The target, an HTH LytTR-type domain-containing protein from Bacillota, has the sequence: MKYYKEVFKKRIAVKVKRQHRYLEINDIMYVESDKHVLNIHLKDSRVIQTTEKLSELEKTINSKRFIRCYQSYLVNMDYIKDAKTDFILSNDIRIPIRVRGRKEIIERYHKYYSAERMNDHL

The starting binder, a nanobody numbered sequentially along its chain, has the sequence: QVQLVESGGGLVRPGGSLRLSCAASGSISSFSNMGWYRQAPGKQRELVARIFSSGFTVYADSVKGRFTISRDNAKNAVYLQMNSLKPEDTAVYYCNAVGAPPSDPDYWGQGTQVTVSS

In silico complex, binder last:
């Protein structure tokens, strides 16, 4: 039997070119801070740029499915297919995991898949 | 599309052993993790064991030291070795495979009965 994951849907507003654009958080694969902009990488390979701070976007997203694995990266754990010294995403992009606290970050990923994600399938 | 088929269940006396197998009709290397769950009558389905593509394993406290999960990518199979079985292990055991990204489905087998009784 196959099941498609049903997840809590949430839309957030981000500033793009003096306008608000509404994004579904389930479509966000990861966010990268690059100099003075955030690159919001979507599941369909589009990139949305905003000038907000990563810490503020993380607060706006406010989801335990997102993990701050590095100072400049926020990753949606639904798109992680493997974890070594970095996260490997479903599109084979590699996101670094900071050395300090790496074990805790990887443990949170394992816990997410063992407890939090699977409870929605019962 | 992948199908999961469990086998190896049956009736066993307390203290006995069983080895469950979960055969996939396609490659299991594409799943981020796979696991075993169990459900006894009148109870909610619970995690028994999970194995990640890295080889990392997670066990429920009630089975630690008695059960071992393993995977064989070449055979597209996941196994649960159950030792020192107790009557409280009686349940239907389900295999589960978890996809990434969210647009990929998760898969469940139809289950195999394990009964531990004198």
């Amino acid at each position: 039997m196959k099941y498609y994951k049903e997840v809590f849907k949430k839309r957030i507003a981000v500033k793009v070119k003096r306008q608000h654009r509404y994004l579904e958080i389930n479509d966000i694969m990861y966010v990268e801070s690059d100099k003075h902009v955030l690159n919001i990488h979507l599941k369909d390979s589009r990139v949305i740029q905003t000038t907000e701070k990563l810490s503020e976007l993380e607060k706006t997203i406010n989801s335990k499915r997102f993990i701050r694995c590095y100072q400049s990266y926020l990753v949606n754990m639904d798109y992680i297919k493997d974890a070594k010294t970095d996260f490997i995403l479903s599109n084979d992009i590699r996101i670094p995991i900071r050395v300090r606290g790496r074990k805790e970050i990887i443990e949170r990923y394992h816990k997410y898949y063992s407890a939090e994600r699977m409870n929605d399938h019962l | 599309q992948v199908q999961l088929v469990e086998s190896g269940g049956g009736l066993v006396r307390p203290g006995g052993s069983l080895r469950l197998s979960c055969a996939a009709s396609g490659s299991i290397s594409s799943f981020s993790n796979m696991g075993w769950y169990r459900q006894a009558p009148g109870k909610q389905r619970e995690l028994v064991a999970r194995i990640f593509s890295s080889g990392f394993t997670v066990y429920a406290d009630s089975v630690k030291g008695r059960f071992t999960i393993s995977r064989d990518n070449a055979k597209n199979a996941v196994y649960l070795q159950m030792n020192s079985l107790k009557p409280e292990d009686t349940a239907v055991y389900y295999c589960n495979a978890v996809g990434a990204p969210p647009s990929d489905p998760d898969y469940w087998g139809q289950g195999t009965q394990v009964t531990v009784s004198s």

The site combines a helical face of the target, from Y109 to M118, with a loop and strand around D78 to D82 and nearby S90. At the outset, the binder's CDR2 lies against the helix, while CDR3 reaches both the loop and the target's N-terminus. All structures and binding effects here are computed, not measured, and may be mistaken. Each candidate carries one or more swaps in the binder and is compared with the template, the best design so far.

The first candidate is P105->L, at a CDR3 proline that packs on the target's K2 and Y4. On this prediction, the swap would make binding much weaker. No reliable pose emerges. Proline restricts the backbone, so CDR3 may depend on its stiffness here.

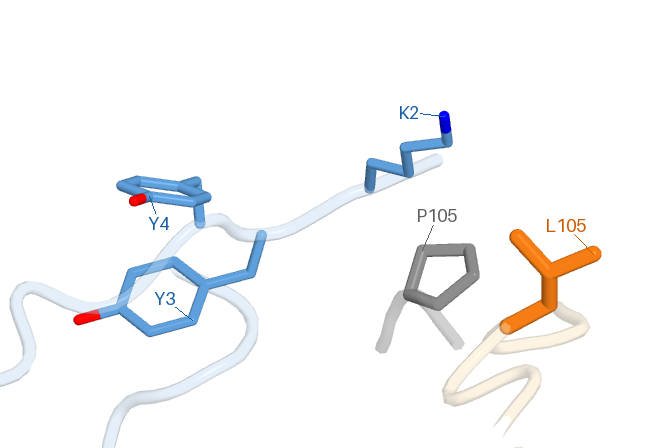
P105->L beside the target's K2, Y3 and Y4, with the old side chain gray, the new one orange and target residues blue. Here and below, any dashes link polar atoms that lie close in one sampled model; some don't hold up in repeat predictions, and the text doesn't count them.

R50->T/P105->Y changes the same proline and a CDR2 arginine resting on the target's S114. Under these swaps, predicted binding is far worse. The complex has no dependable arrangement, and either change could be responsible.

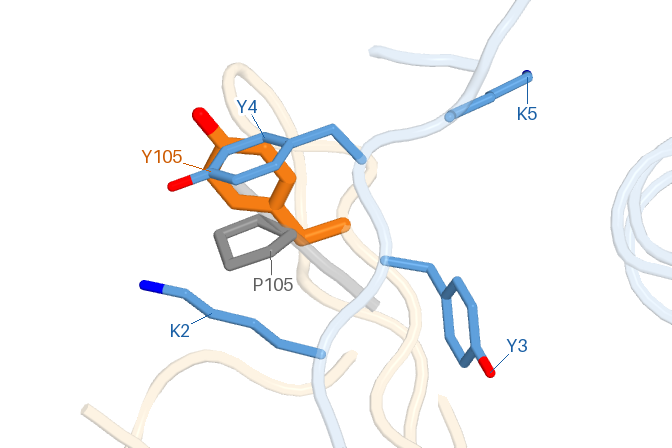
P105->Y laid onto the template's pose, near the target's K2, Y3, Y4 and K5.

In F52->Y/D106->G, the phenylalanine of CDR2 lies against the target's Y109, H110 and Y113. The aspartate of CDR3 forms a salt bridge with the target's R117 and a backbone hydrogen bond with its Y3. The likely effect is that binding gets much weaker. The binder finds no clear placement. Glycine cannot keep the salt bridge, a plausible cost, though the tyrosine may also contribute.

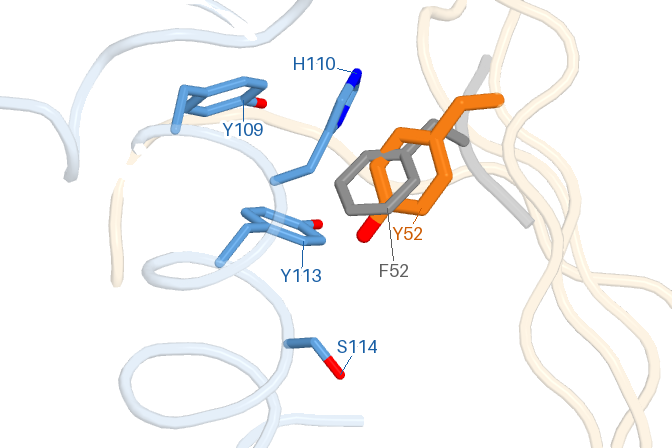
F52->Y with the target's Y109, H110, Y113 and S114.

F56->L/G99->D replaces a CDR2 ring that touches the target's H110 and a CDR3 glycine whose backbone hydrogen-bonds to the target's R117. Introduced into the template, the pair produces a large predicted loss in binding. The pose becomes uncertain. A side chain at 99 might crowd the loop, but its effect is not separable.

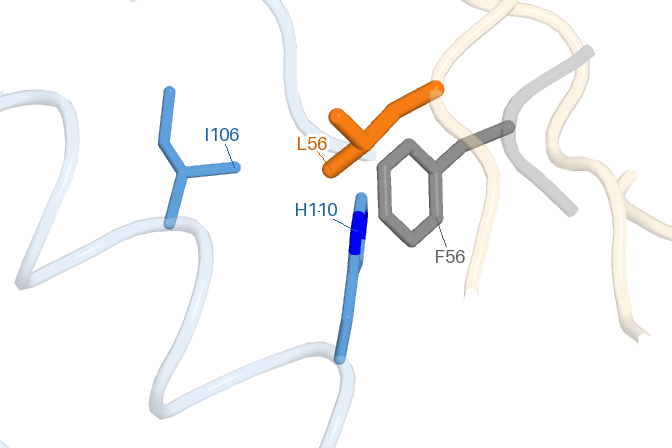
F56->L near the target's I106 and H110.

F56->V/P105->V puts valine in place of both that ring and the proline by the target's N-terminus. On this prediction, binding would be far weaker. No trustworthy complex results, and losing the proline could be explanation enough.

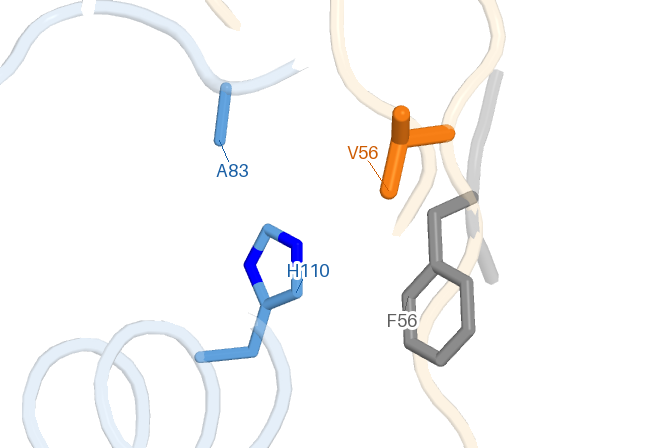
F56->V with the target's A83 and H110.

S103->G trims a CDR3 serine that only grazes the target's Y4. Under this swap, modelled binding is worse, and the placement is unresolved. So marginal a contact does not explain the loss; added loop flexibility might.

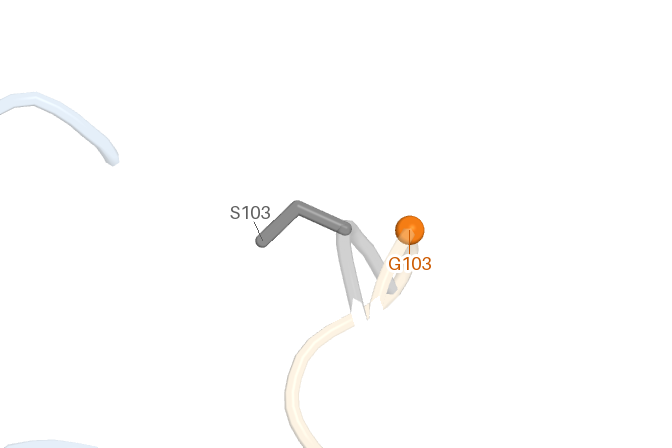
S103->G, with no target residue close enough to be drawn.

S53->Y/P105->M alters a CDR2 serine hydrogen-bonded to the target's D82, along with the proline on its K2 and Y4. The likely effect is that binding gets weaker. Again the pose is in doubt. Four replacements for P105 have now accompanied losses, although only leucine was tested alone.

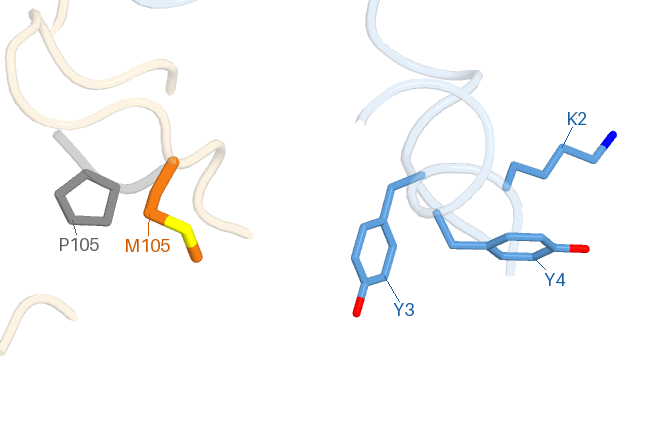
P105->M beside the target's K2, Y3 and Y4.

F52->W enlarges the ring that meets the target's Y109, H110 and Y113. Introduced into the template, it produces a predicted gain in binding, and the candidate becomes the new template. Tryptophan keeps all three partners, reaches the target's D82 and hydrogen-bonds to its Y109. The binder's S32 also gains a hydrogen bond to the backbone of the target's K81, and the binder's S54 bonds to D82. The broad indole, with its NH donor, appears to bridge helix and strand and settle the neighboring loops.

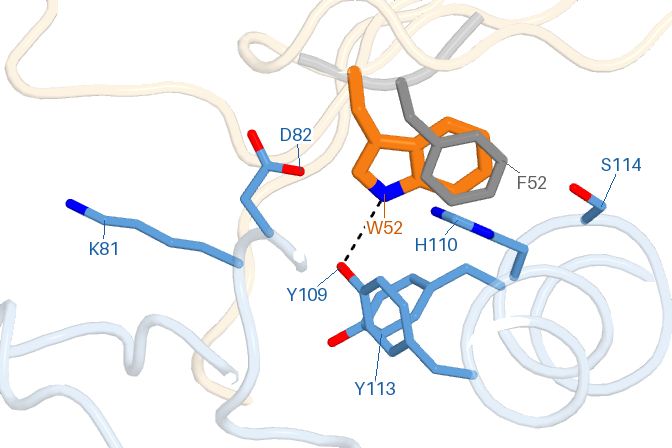
F52->W among the target's K81, D82, Y109, H110, Y113 and S114.

F56->Y/P102->G adds a hydroxyl to the ring on the target's H110 and removes a CDR3 proline that lies on its D78 and Y79. On this prediction, binding would be stronger, and both swaps enter the template. Y56 stays on H110, G102 only brushes Y79, and the binder shifts. Its N33 now hydrogen-bonds to the target's Y113 and its Y37 to the target's D120, while W52, V98 and A100 each give up some packing. Glycine may let CDR3 reseat itself, but neither swap can be credited alone.

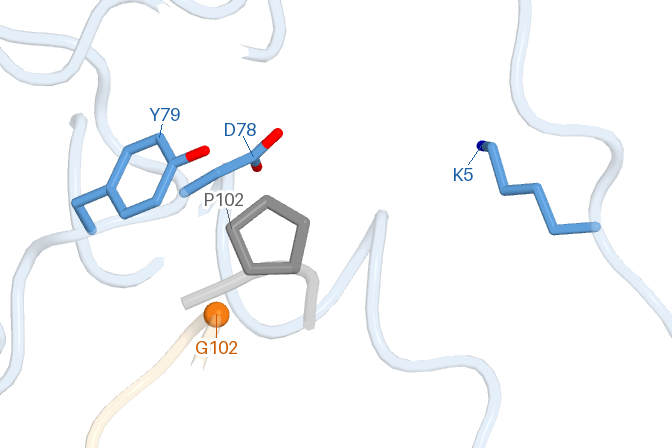
P102->G near the target's K5, D78 and Y79.

Next comes R50->L/S53->N. In the shifted pose, the binder's R50 rests on the target's Y113 and forms a salt bridge with its D120, but sits close to the like charge of its R117. The binder's S53 has a backbone hydrogen bond to the target's D82. Under this pair, predicted binding is better, and both swaps are carried forward. L50 packs on Y113 and S114, while N53 scarcely meets D82. The binder's Y37 leaves D120, but its N33, L47 and W52 gain packing on the target's Y113, M118 and Y109, respectively. Relief of charge repulsion and a snug nonpolar fit may outweigh the lost salt bridge, though the asparagine's share is unknown.

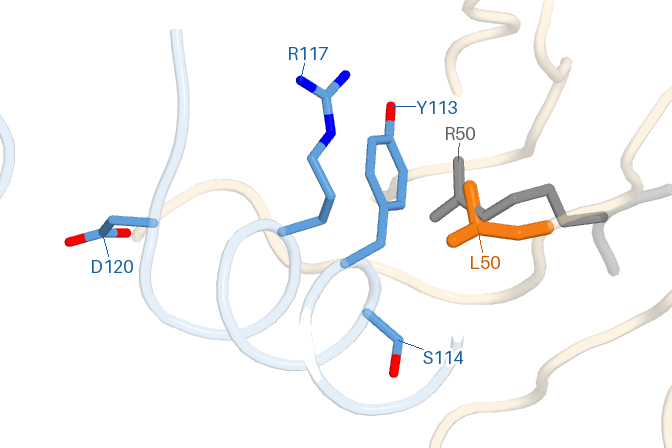
R50->L with the target's Y113, S114, R117 and D120.

V98->W enlarges a CDR3 valine at the fringe of the target's Y113 and R117. The likely effect is that binding gets much weaker. Tryptophan does pack on both, but the binder's L50 loses the target's S114, and its P101 loses a backbone hydrogen bond to the target's S90 while gaining contact with D78. The added bulk seems to push established contacts out of register.

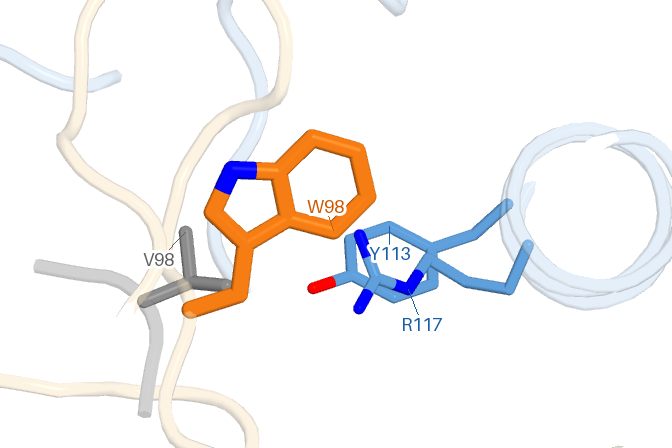
V98->W against the target's Y113 and R117.

S32->N lengthens a CDR1 serine that packs on the target's K81 and hydrogen-bonds to its backbone. Introduced into the template, the swap produces a predicted loss in binding. Asparagine keeps the packing without the hydrogen bond, and the bond from P101 to the target's S90 also disappears. Serine's short reach probably suits the gap.

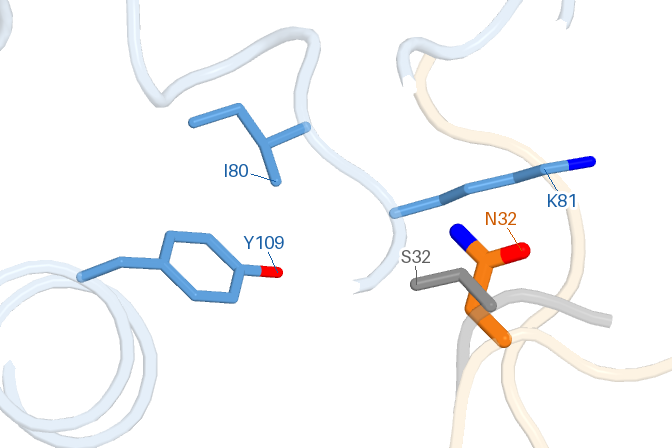
S32->N beside the target's I80, K81 and Y109.

G99->D/P101->M changes two CDR3 residues. The glycine now just skims the target's K81, whereas the proline nestles against its Y79, I80, K81 and S90 and bonds to S90 through the backbone. On this prediction, binding would be weaker. D99 finds no lasting partner, and M101 hardly reaches S90. The loss of proline's compact fit is a likely cause, although D99 has appeared in a losing pair before.

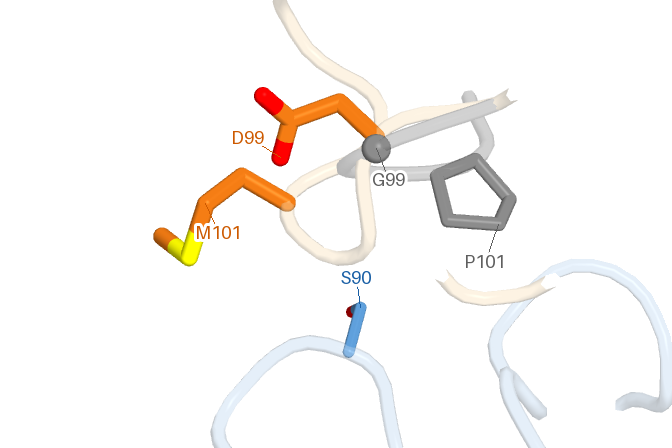
G99->D/P101->M near the target's S90, with the old binder laid onto the new pose.

S32->L/P101->V puts branched nonpolar side chains at both the serine and the proline that hold the target's K81. Under these swaps, predicted binding is far worse. No convincing pose remains, perhaps because two anchors on the same stretch are disturbed together.

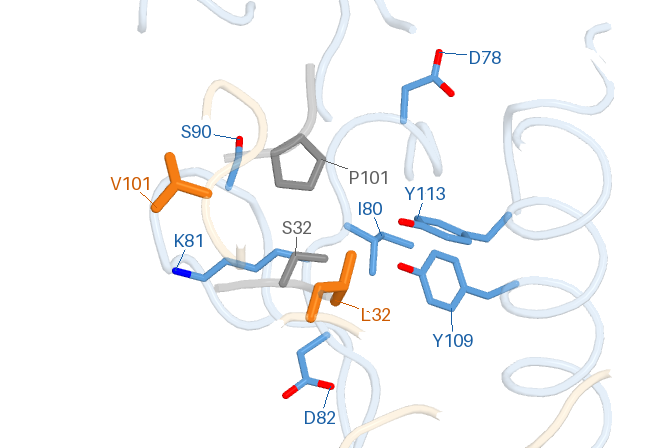
S32->L/P101->V with the target's D78, I80, K81, D82, S90, Y109 and Y113.

In N33->S/S54->L, the CDR1 asparagine packs on and hydrogen-bonds to the target's Y113. The CDR2 serine touches the target's K84 and bonds to its D82 through both side chain and backbone. The likely effect is that binding gets much weaker. S33 preserves both interactions with Y113. L54 keeps the backbone bond but loses K84 and sets a hydrocarbon against D82 in place of a hydroxyl. That mismatch with a carboxylate makes leucine the likelier cause.

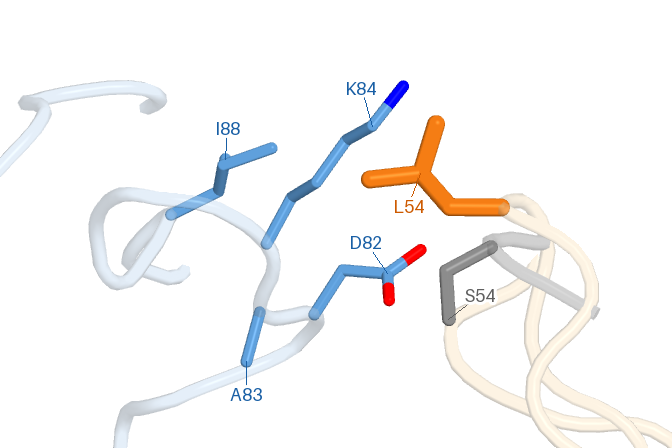
S54->L with the target's D82, A83, K84 and I88.

Y56->G/G102->S removes the ring on the target's H110 and adds a side chain to a glycine that now shares a backbone hydrogen bond with the target's D78. Introduced into the template, the pair produces essentially no net change in predicted binding, and is not kept. Both new residues make only glancing contact, and the binder's L47 and P101 lose interactions. Its Y37 and R45, however, reach the target's L122, and its S54 bonds to the backbone of the target's A83. These gains may offset the losses.

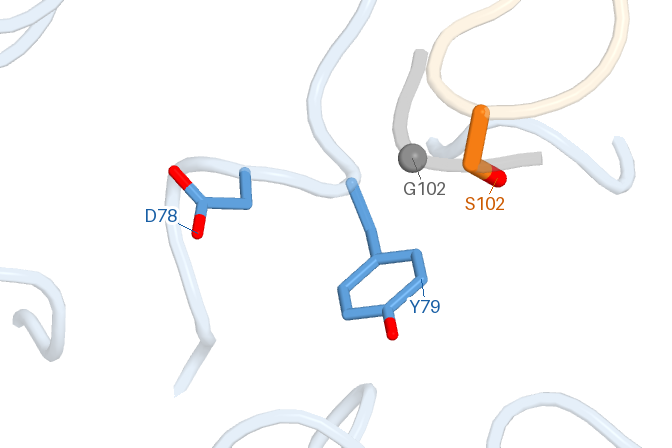
G102->S near the target's D78 and Y79.

L50->G/Y59->L strips the leucine from the target's Y113 and S114 and replaces a CDR2 tyrosine at the margin of its M118. On this prediction, binding would be weaker. Neither new residue holds a stable contact. Although the binder's A100 reaches the target's S90, its W52 loses the target's Y109 and its Y37 loses a hydrogen bond to R117. A cavity at 50 may leave these neighbors unsupported.

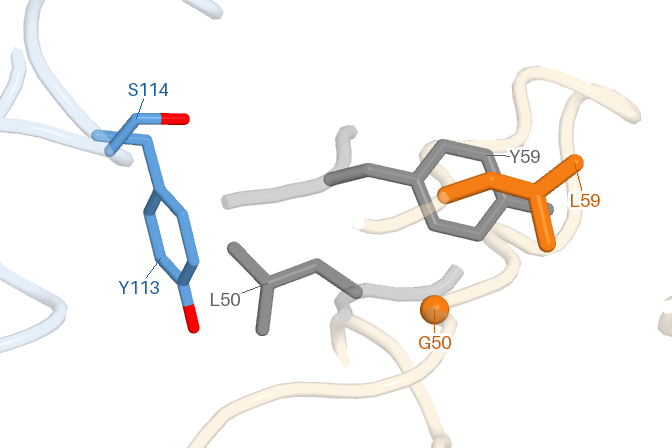
L50->G/Y59->L with the target's Y113 and S114.

The best design carries R50->L/F52->W/S53->N/F56->Y/P102->G. It is predicted to bind far better than the starting nanobody, with a confidently modelled interface. Its sequence is: QVQLVESGGGLVRPGGSLRLSCAASGSISSFSNMGWYRQAPGKQRELVALIWNSGYTVYADSVKGRFTISRDNAKNAVYLQMNSLKPEDTAVYYCNAVGAPGSDPDYWGQGTQVTVSS

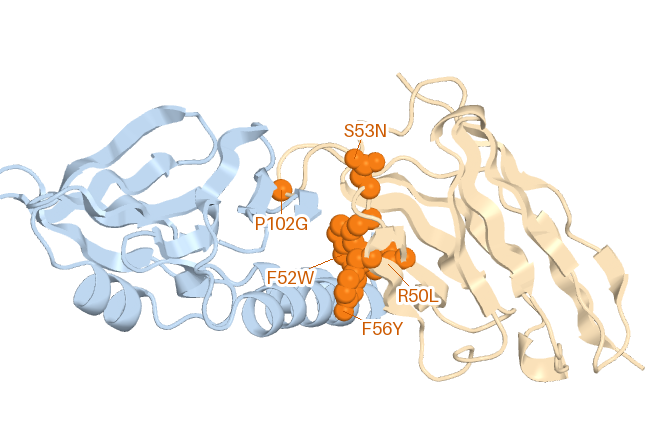
The final complex, with the target pale blue, the binder pale orange and the side chains that differ from the start shown as orange spheres.

The predictions favor a binder that holds the target's helix and adjoining strand together. On the helix, they favor tryptophan at binder position 52, the one gain traced to a single swap, and an uncharged, medium-sized side chain such as leucine at 50. N33 bonds to the target's Y113, while Y37, N96 and the acidic D106 engage its R117. Along the strand and loops, small hydroxyl side chains at 32 and 54 suit the target's K81 backbone and D82, proline fits at 101, and G102 pairs with the backbone of the target's D78. The ring at 56 appears less essential.

The same predictions argue against tryptophan's bulk at 98, larger side chains at 32 and, less directly, a nonpolar residue facing D82 from 54, aspartate at 99 or an empty space at 50. They also favor keeping P105 and S103, though these were tested only in the starting design. Added contact at one position seems to help only when the surrounding hydrogen bonds and packing survive it.